# Side-chain replacements in a minibinder against a DUF4136 protein

The target was a bacterial DUF4136 domain-containing protein: MRFSSPLLALLLLVCGCTYTFRGQTAGDIKSVSIPVFENETAEFGLAERVTDELVRSFQRDGTLRIASADQADAILLGRITRVEDLPYTARADQTVEEYRFALSCVVELLNNRTQETIWSQTFNGWAVYPYTGSLENRDLAVEEAVGKLQQDLLNRIVGSW

The starting design was a 63-residue minibinder: QPNYVSKKLLRRLARLLKKYGGHDEELFKAVEEVPDNPPEAYAHATRKLYRKLRKAIKKAKAQ

The site combined strands and loops of the target. The binder's opening loop and first helix lay against target loop residues, including Pro35, Ala69, Asp70, Thr114 and Gln115. Its third helix presented basic side chains to the target's Glu38, Glu108 and Glu116.

All structures and changes in binding were computed, and none was measured in a laboratory. Each design made one replacement in the running best, initially the starting design.

## Tyr50Leu

Tyr50, in the binder's third helix, hydrogen-bonded to target Gln115. With leucine there, the predicted complex appeared less stable than the running best. The variant could not be placed reliably and was set aside. Leucine has neither the hydroxyl nor the reach of tyrosine, and either loss may have mattered.

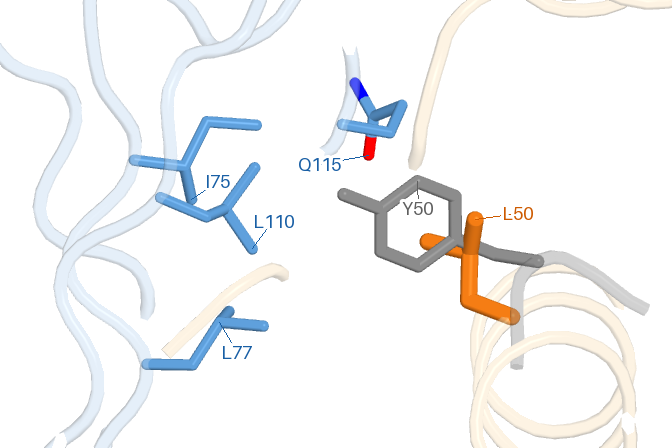
Tyr50Leu is overlaid on the earlier pose, with the old side chain gray, the new one orange, and target Ile75, Leu77, Leu110 and Gln115 blue. The close-ups each come from a single predicted structure, whose polar contacts are dashed; the discussion ignores those that don't recur across predictions.

## Leu9Trp

Leu9, in the binder's first helix, only grazed target Ala69, Asp70 and Asn112. After replacement with tryptophan, modelled binding moved downward relative to the running best. No dependable arrangement emerged, but the large indole may have needed more room than these loops allowed.

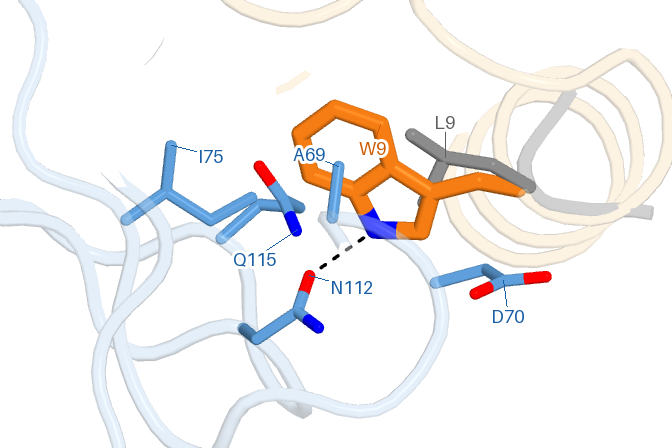
Leu9Trp is shown beside target Ala69, Asp70, Ile75, Asn112 and Gln115.

## Leu9Tyr

The same lightly engaged leucine was next replaced with tyrosine. Introducing this residue lowered the binder's predicted affinity and left its position uncertain. Both aromatic results suggested that sparse contact need not mean spare room, and Leu9 stayed.

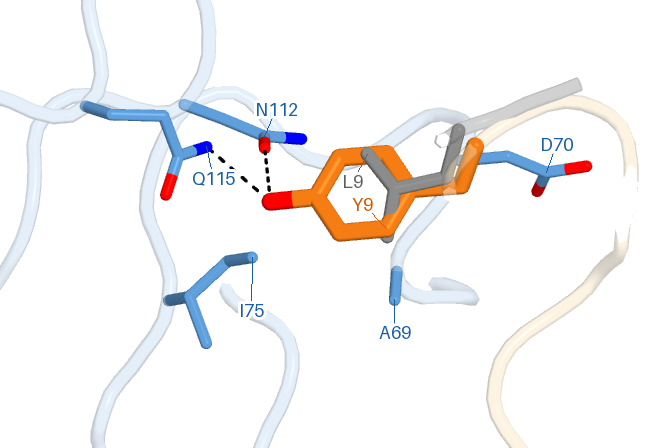
Leu9Tyr is shown beside target Ala69, Asp70, Ile75, Asn112 and Gln115.

## Lys61Gln

Binder Lys61, late in the third helix, lay against target Glu116 in a salt bridge and hydrogen-bonded to the Thr114 backbone. Carrying Lys61Gln, the modelled complex appeared less stable than the running best. Its contacts were unresolved. Glutamine can donate hydrogen bonds but cannot form a salt bridge, so the charge probably mattered.

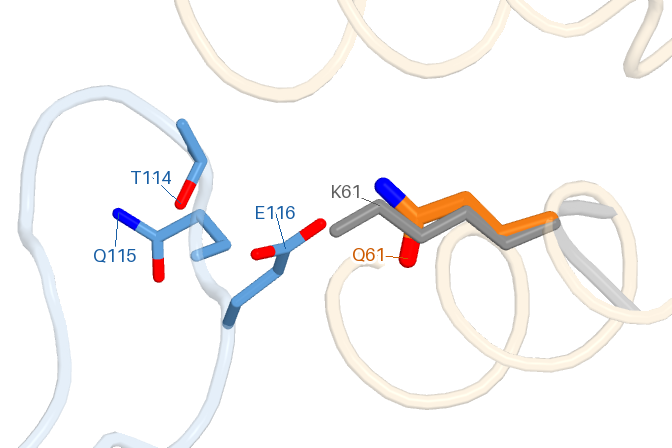
Lys61Gln is overlaid on the earlier pose near target Thr114, Gln115 and Glu116.

## Tyr50Gln

Binder Tyr50, the hydrogen-bond partner of target Gln115, was this time replaced with glutamine. Computed binding fell below the running best, and no trustworthy geometry was found. Since neither a polar amide nor hydrophobic leucine sufficed, the position seemed to need tyrosine's combination of a broad ring and a polar tip.

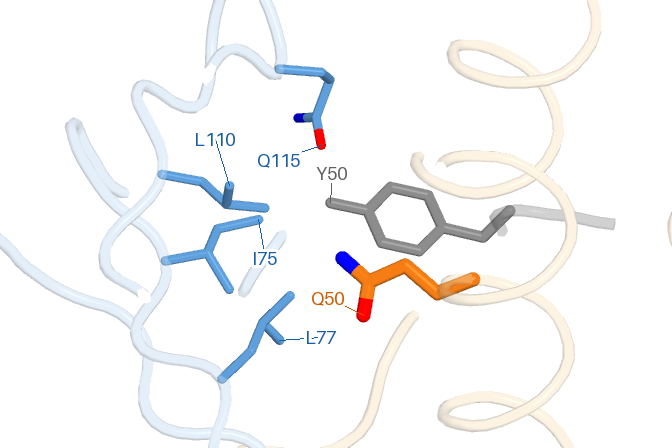
Tyr50Gln is shown with target Ile75, Leu77, Leu110 and Gln115.

## His23Lys

His23 sat in a binder loop and made no consistent contact with the target. Introducing lysine reduced the expected affinity, so histidine stayed. The variant's placement was uncertain, and the contacts did not explain the result.

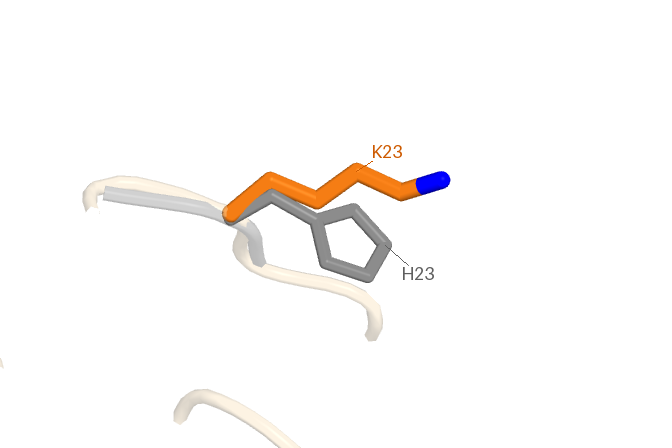
His23Lys is overlaid on the earlier pose, with no target residue near enough to draw.

## Arg12Leu

From the binder's first helix, Arg12 hydrogen-bonded to the backbone of target Asp70. With leucine in its place, the computed complex appeared less stable than the running best. New contacts could not be assigned, but a hydrocarbon side chain cannot donate that bond, which may explain the decline.

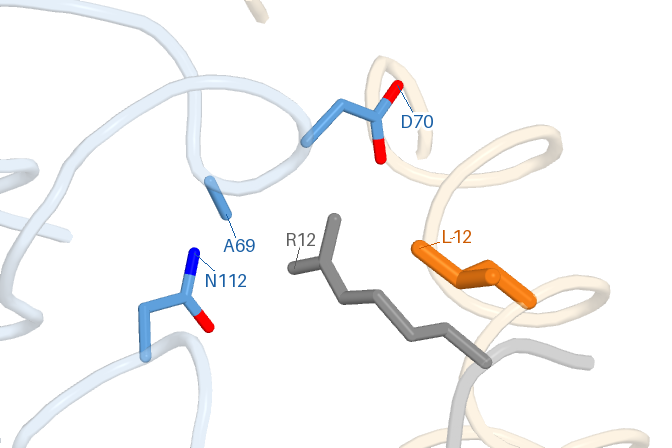
Arg12Leu is overlaid on the earlier pose near target Ala69, Asp70 and Asn112.

## Arg54Lys

Arg54, in the binder's third helix, formed a salt bridge with Glu108 and rested against Leu110, both on a target strand. Predicted binding after Arg54Lys moved downward, with no well-defined complex. Because the charge was conserved, arginine's greater reach or flat guanidinium group was probably important.

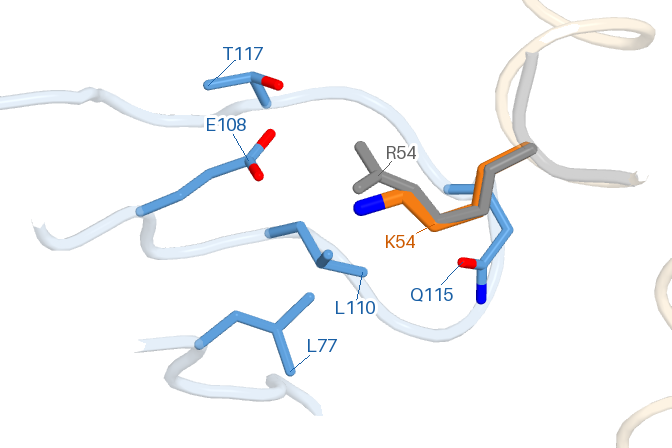
Arg54Lys is overlaid on the earlier pose near target Glu108, Leu110, Gln115 and Thr117.

## Arg12Trp

Binder Arg12, with its bond to the target's Asp70 backbone, was next replaced with tryptophan. This lowered the predicted affinity and left the docking unclear. Together with the leucine result, it suggested that hydrophobic bulk could not stand in for a flexible, positive donor beside this acidic residue.

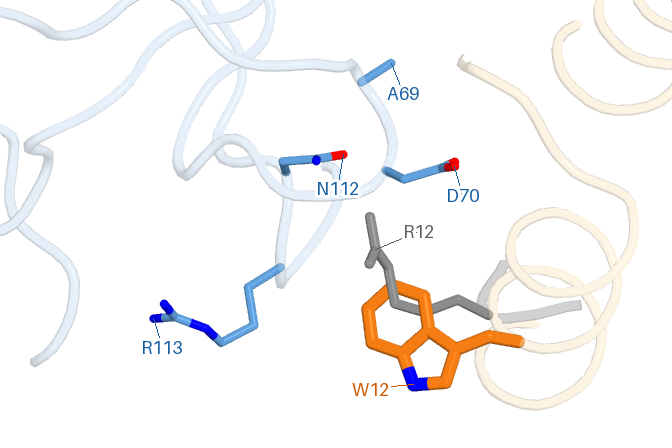
Arg12Trp is overlaid on the earlier pose near target Ala69, Asp70, Asn112 and Arg113.

## Arg15Lys

Arg15, in the binder's first helix, had no lasting partner on the target. Carrying lysine there, the predicted complex appeared less stable than the running best. The binder's orientation was doubtful, and no lost contact accounted for the effect of this conservative replacement.

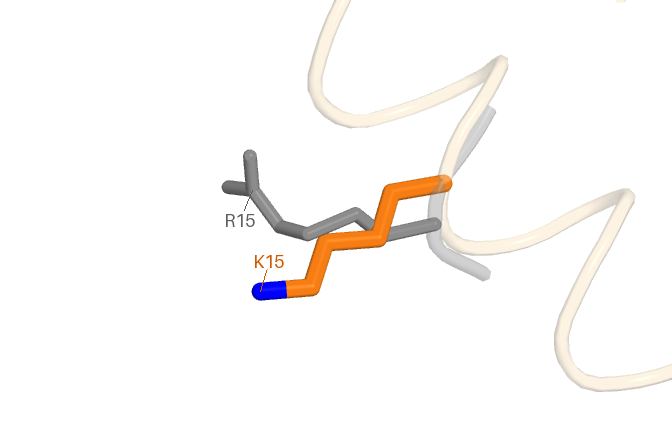
Arg15Lys is shown with no target residue close enough to include.

## Tyr4Glu

Tyr4, in the binder's opening loop, lay against target Pro35, Ala69 and Leu77. With glutamate there, modelled binding dropped relative to the running best. Although no reliable structure resulted, a carboxylate would plausibly suit this nonpolar patch poorly, since it would shed water without gaining a charged partner.

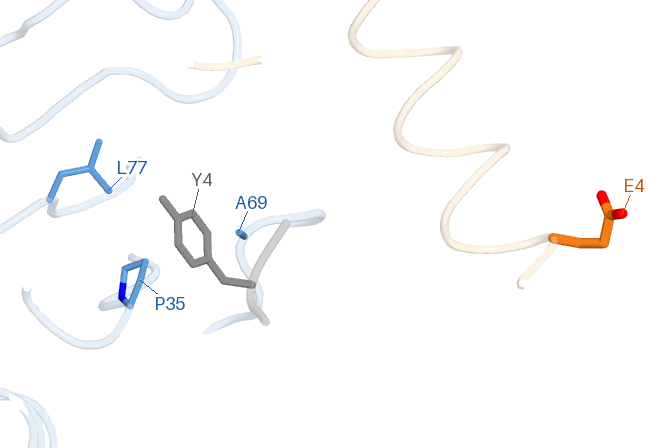
Tyr4Glu is overlaid on the earlier pose near target Pro35, Ala69 and Leu77.

## Ser6Arg

In the same binder loop, Ser6 hydrogen-bonded to target Asp70. Introducing arginine lowered the computed affinity and gave no convincing placement. Despite its complementary charge, arginine may have been too long for a contact made by a small hydroxyl. The starting design remained the running best.

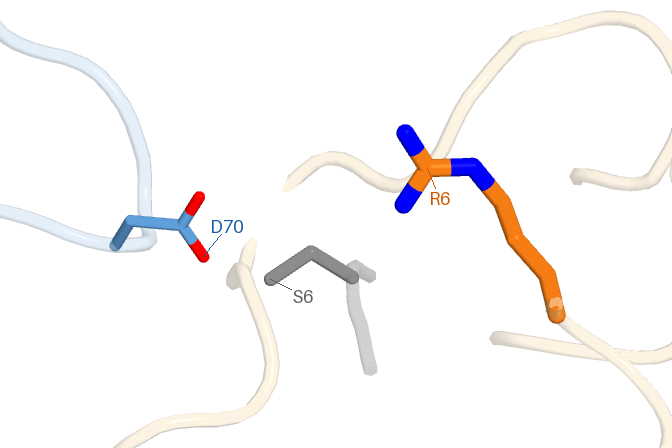
Ser6Arg is overlaid on the earlier pose near target Asp70.

## Leu16Arg

Leu16, in the binder's first helix, rested against target Thr114 and Gln115. Carrying Leu16Arg, the predicted complex appeared more stable, and this design became the running best.

Arg16 kept the contact with Gln115 and added a hydrogen bond to the Thr114 backbone, suggesting that this polar loop suited a long donor. The binder also shifted. Its Asn3 gained a backbone-to-backbone hydrogen bond with target Val36, and its Val5 met Pro35. Binder Tyr4 left target Pro35 and Leu77, while binder Ser6 traded its hydrogen bond to Asp70 for simple packing. The gain may have owed something to this rearrangement.

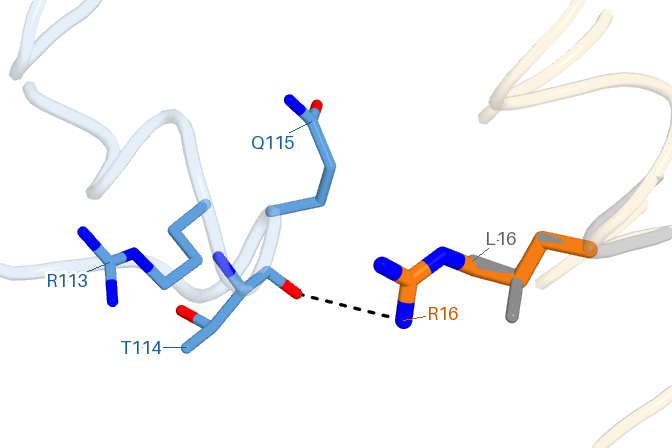
Leu16Arg is shown near target Arg113, Thr114 and Gln115, with the earlier binder overlaid on the variant's pose.

## Asn3Arg

Binder Asn3, in the opening loop, now touched target Thr51 besides making its backbone bond to Val36. Modelled binding after Asn3Arg moved upward, and the replacement was carried forward.

Arg3 preserved the backbone bond, packed against target Val36 and Glu48, and formed a salt bridge with Asp52. Its length and charge probably suited this acidic helical surface. Elsewhere, binder Gln1 met target Ile66, binder Arg47 met Val36, and binder Ser6 recovered its hydrogen bond to Asp70.

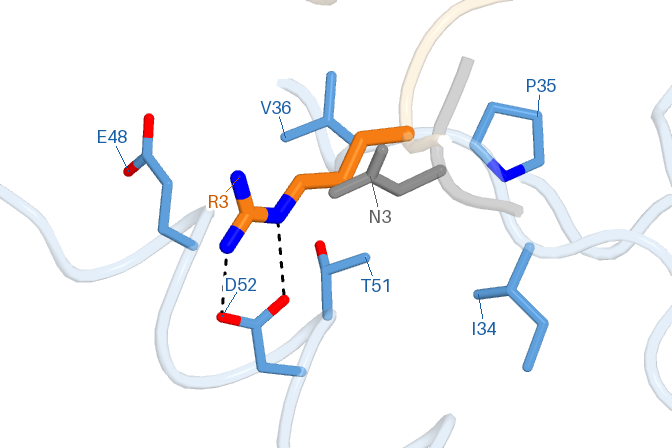
Asn3Arg is shown with target Val36, Glu48, Thr51 and Asp52.

## Arg47Val

Arg47, in the binder's third helix, contacted target Val36, Glu38 and Leu77, with a salt bridge to Glu38 and a hydrogen bond to the Gly78 backbone. Introducing valine raised the predicted affinity, giving a new running best.

Val47 touched only Glu38, but its neighbours adjusted. Binder Lys48 gained a salt bridge to that glutamate as binder Arg51 lost one. Binder Tyr50 settled against target Leu110 and Gln115, while binder Ala43 left Val36. The smaller side chain may have let the helix seat better, outweighing the bonds surrendered.

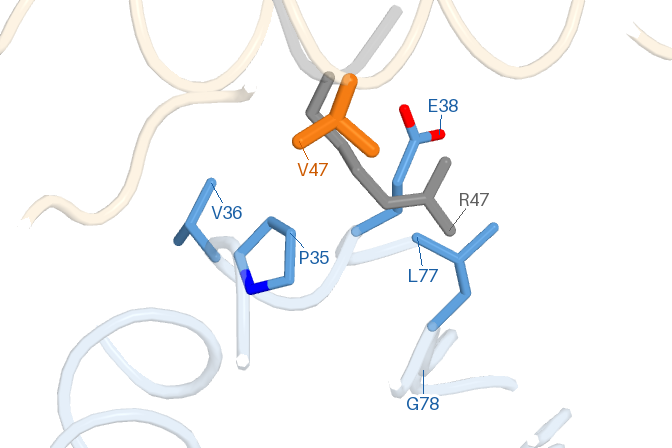
Arg47Val is shown with target Val36, Glu38, Leu77 and Gly78.

## His44Trp

His44, also in the binder's third helix, touched target Val36 and hydrogen-bonded to Glu48. With tryptophan there, the modelled complex appeared less stable than the running best, so histidine was kept.

Trp44 lay against target Glu38 instead, and binder Arg51 regained its packing and salt bridge with that residue. These contacts apparently did not compensate for those of the compact, polar imidazole.

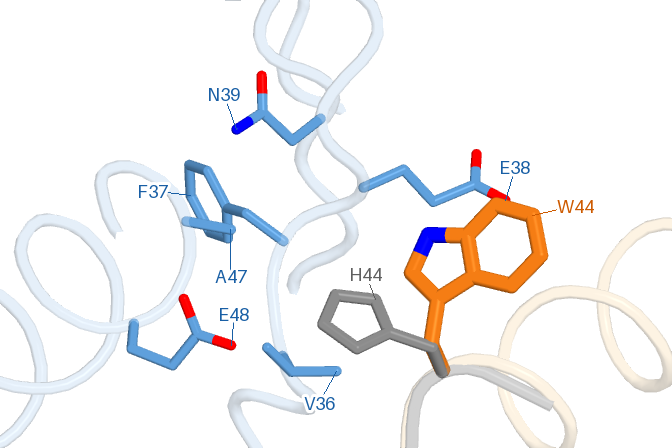
His44Trp is shown with target Val36, Phe37, Glu38 and Glu48.

## The resulting binder and the target's preferences

The best design combined Leu16Arg, Asn3Arg and Arg47Val. It was predicted to bind far better than the starting design, and its interface was modelled with confidence.

Its sequence was: QPRYVSKKLLRRLARRLKKYGGHDEELFKAVEEVPDNPPEAYAHATVKLYRKLRKAIKKAKAQ

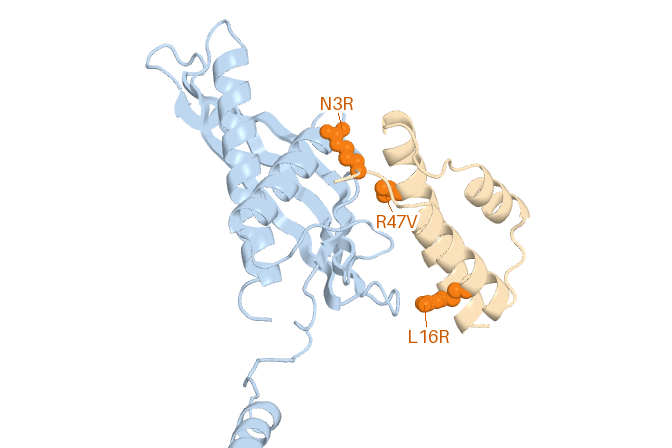
The whole final complex is shown with the target pale blue, the binder pale orange, and side chains that differ from the start as orange spheres.

The predictions favored long, basic side chains where they could reach target carboxylates or backbone carbonyls. Binder Arg3, Lys48, Arg54 and Lys61 paired with target Asp52, Glu38, Glu108 and Glu116, respectively, while binder Arg16 bonded to the backbone of target Arg113 and Thr114. They also favored rings able both to pack and to hydrogen-bond. Binder Tyr50 covered target Ile75, Leu77 and Leu110 while bonding to Gln115, and binder His44 linked target Val36 and Glu48.

Charge alone was a poor guide, since the predictions preferred serine at binder position 6 and valine at 47 to arginine, and arginine at 54 to lysine. They disfavored tryptophan at 44 and, in the starting design, aromatic bulk at 9, glutamate at 4, hydrophobic residues at 12 and a neutral amide at 61. Overall, they favored positive charge with the reach to meet a partner, and modest side chains where the two proteins appeared to sit close together.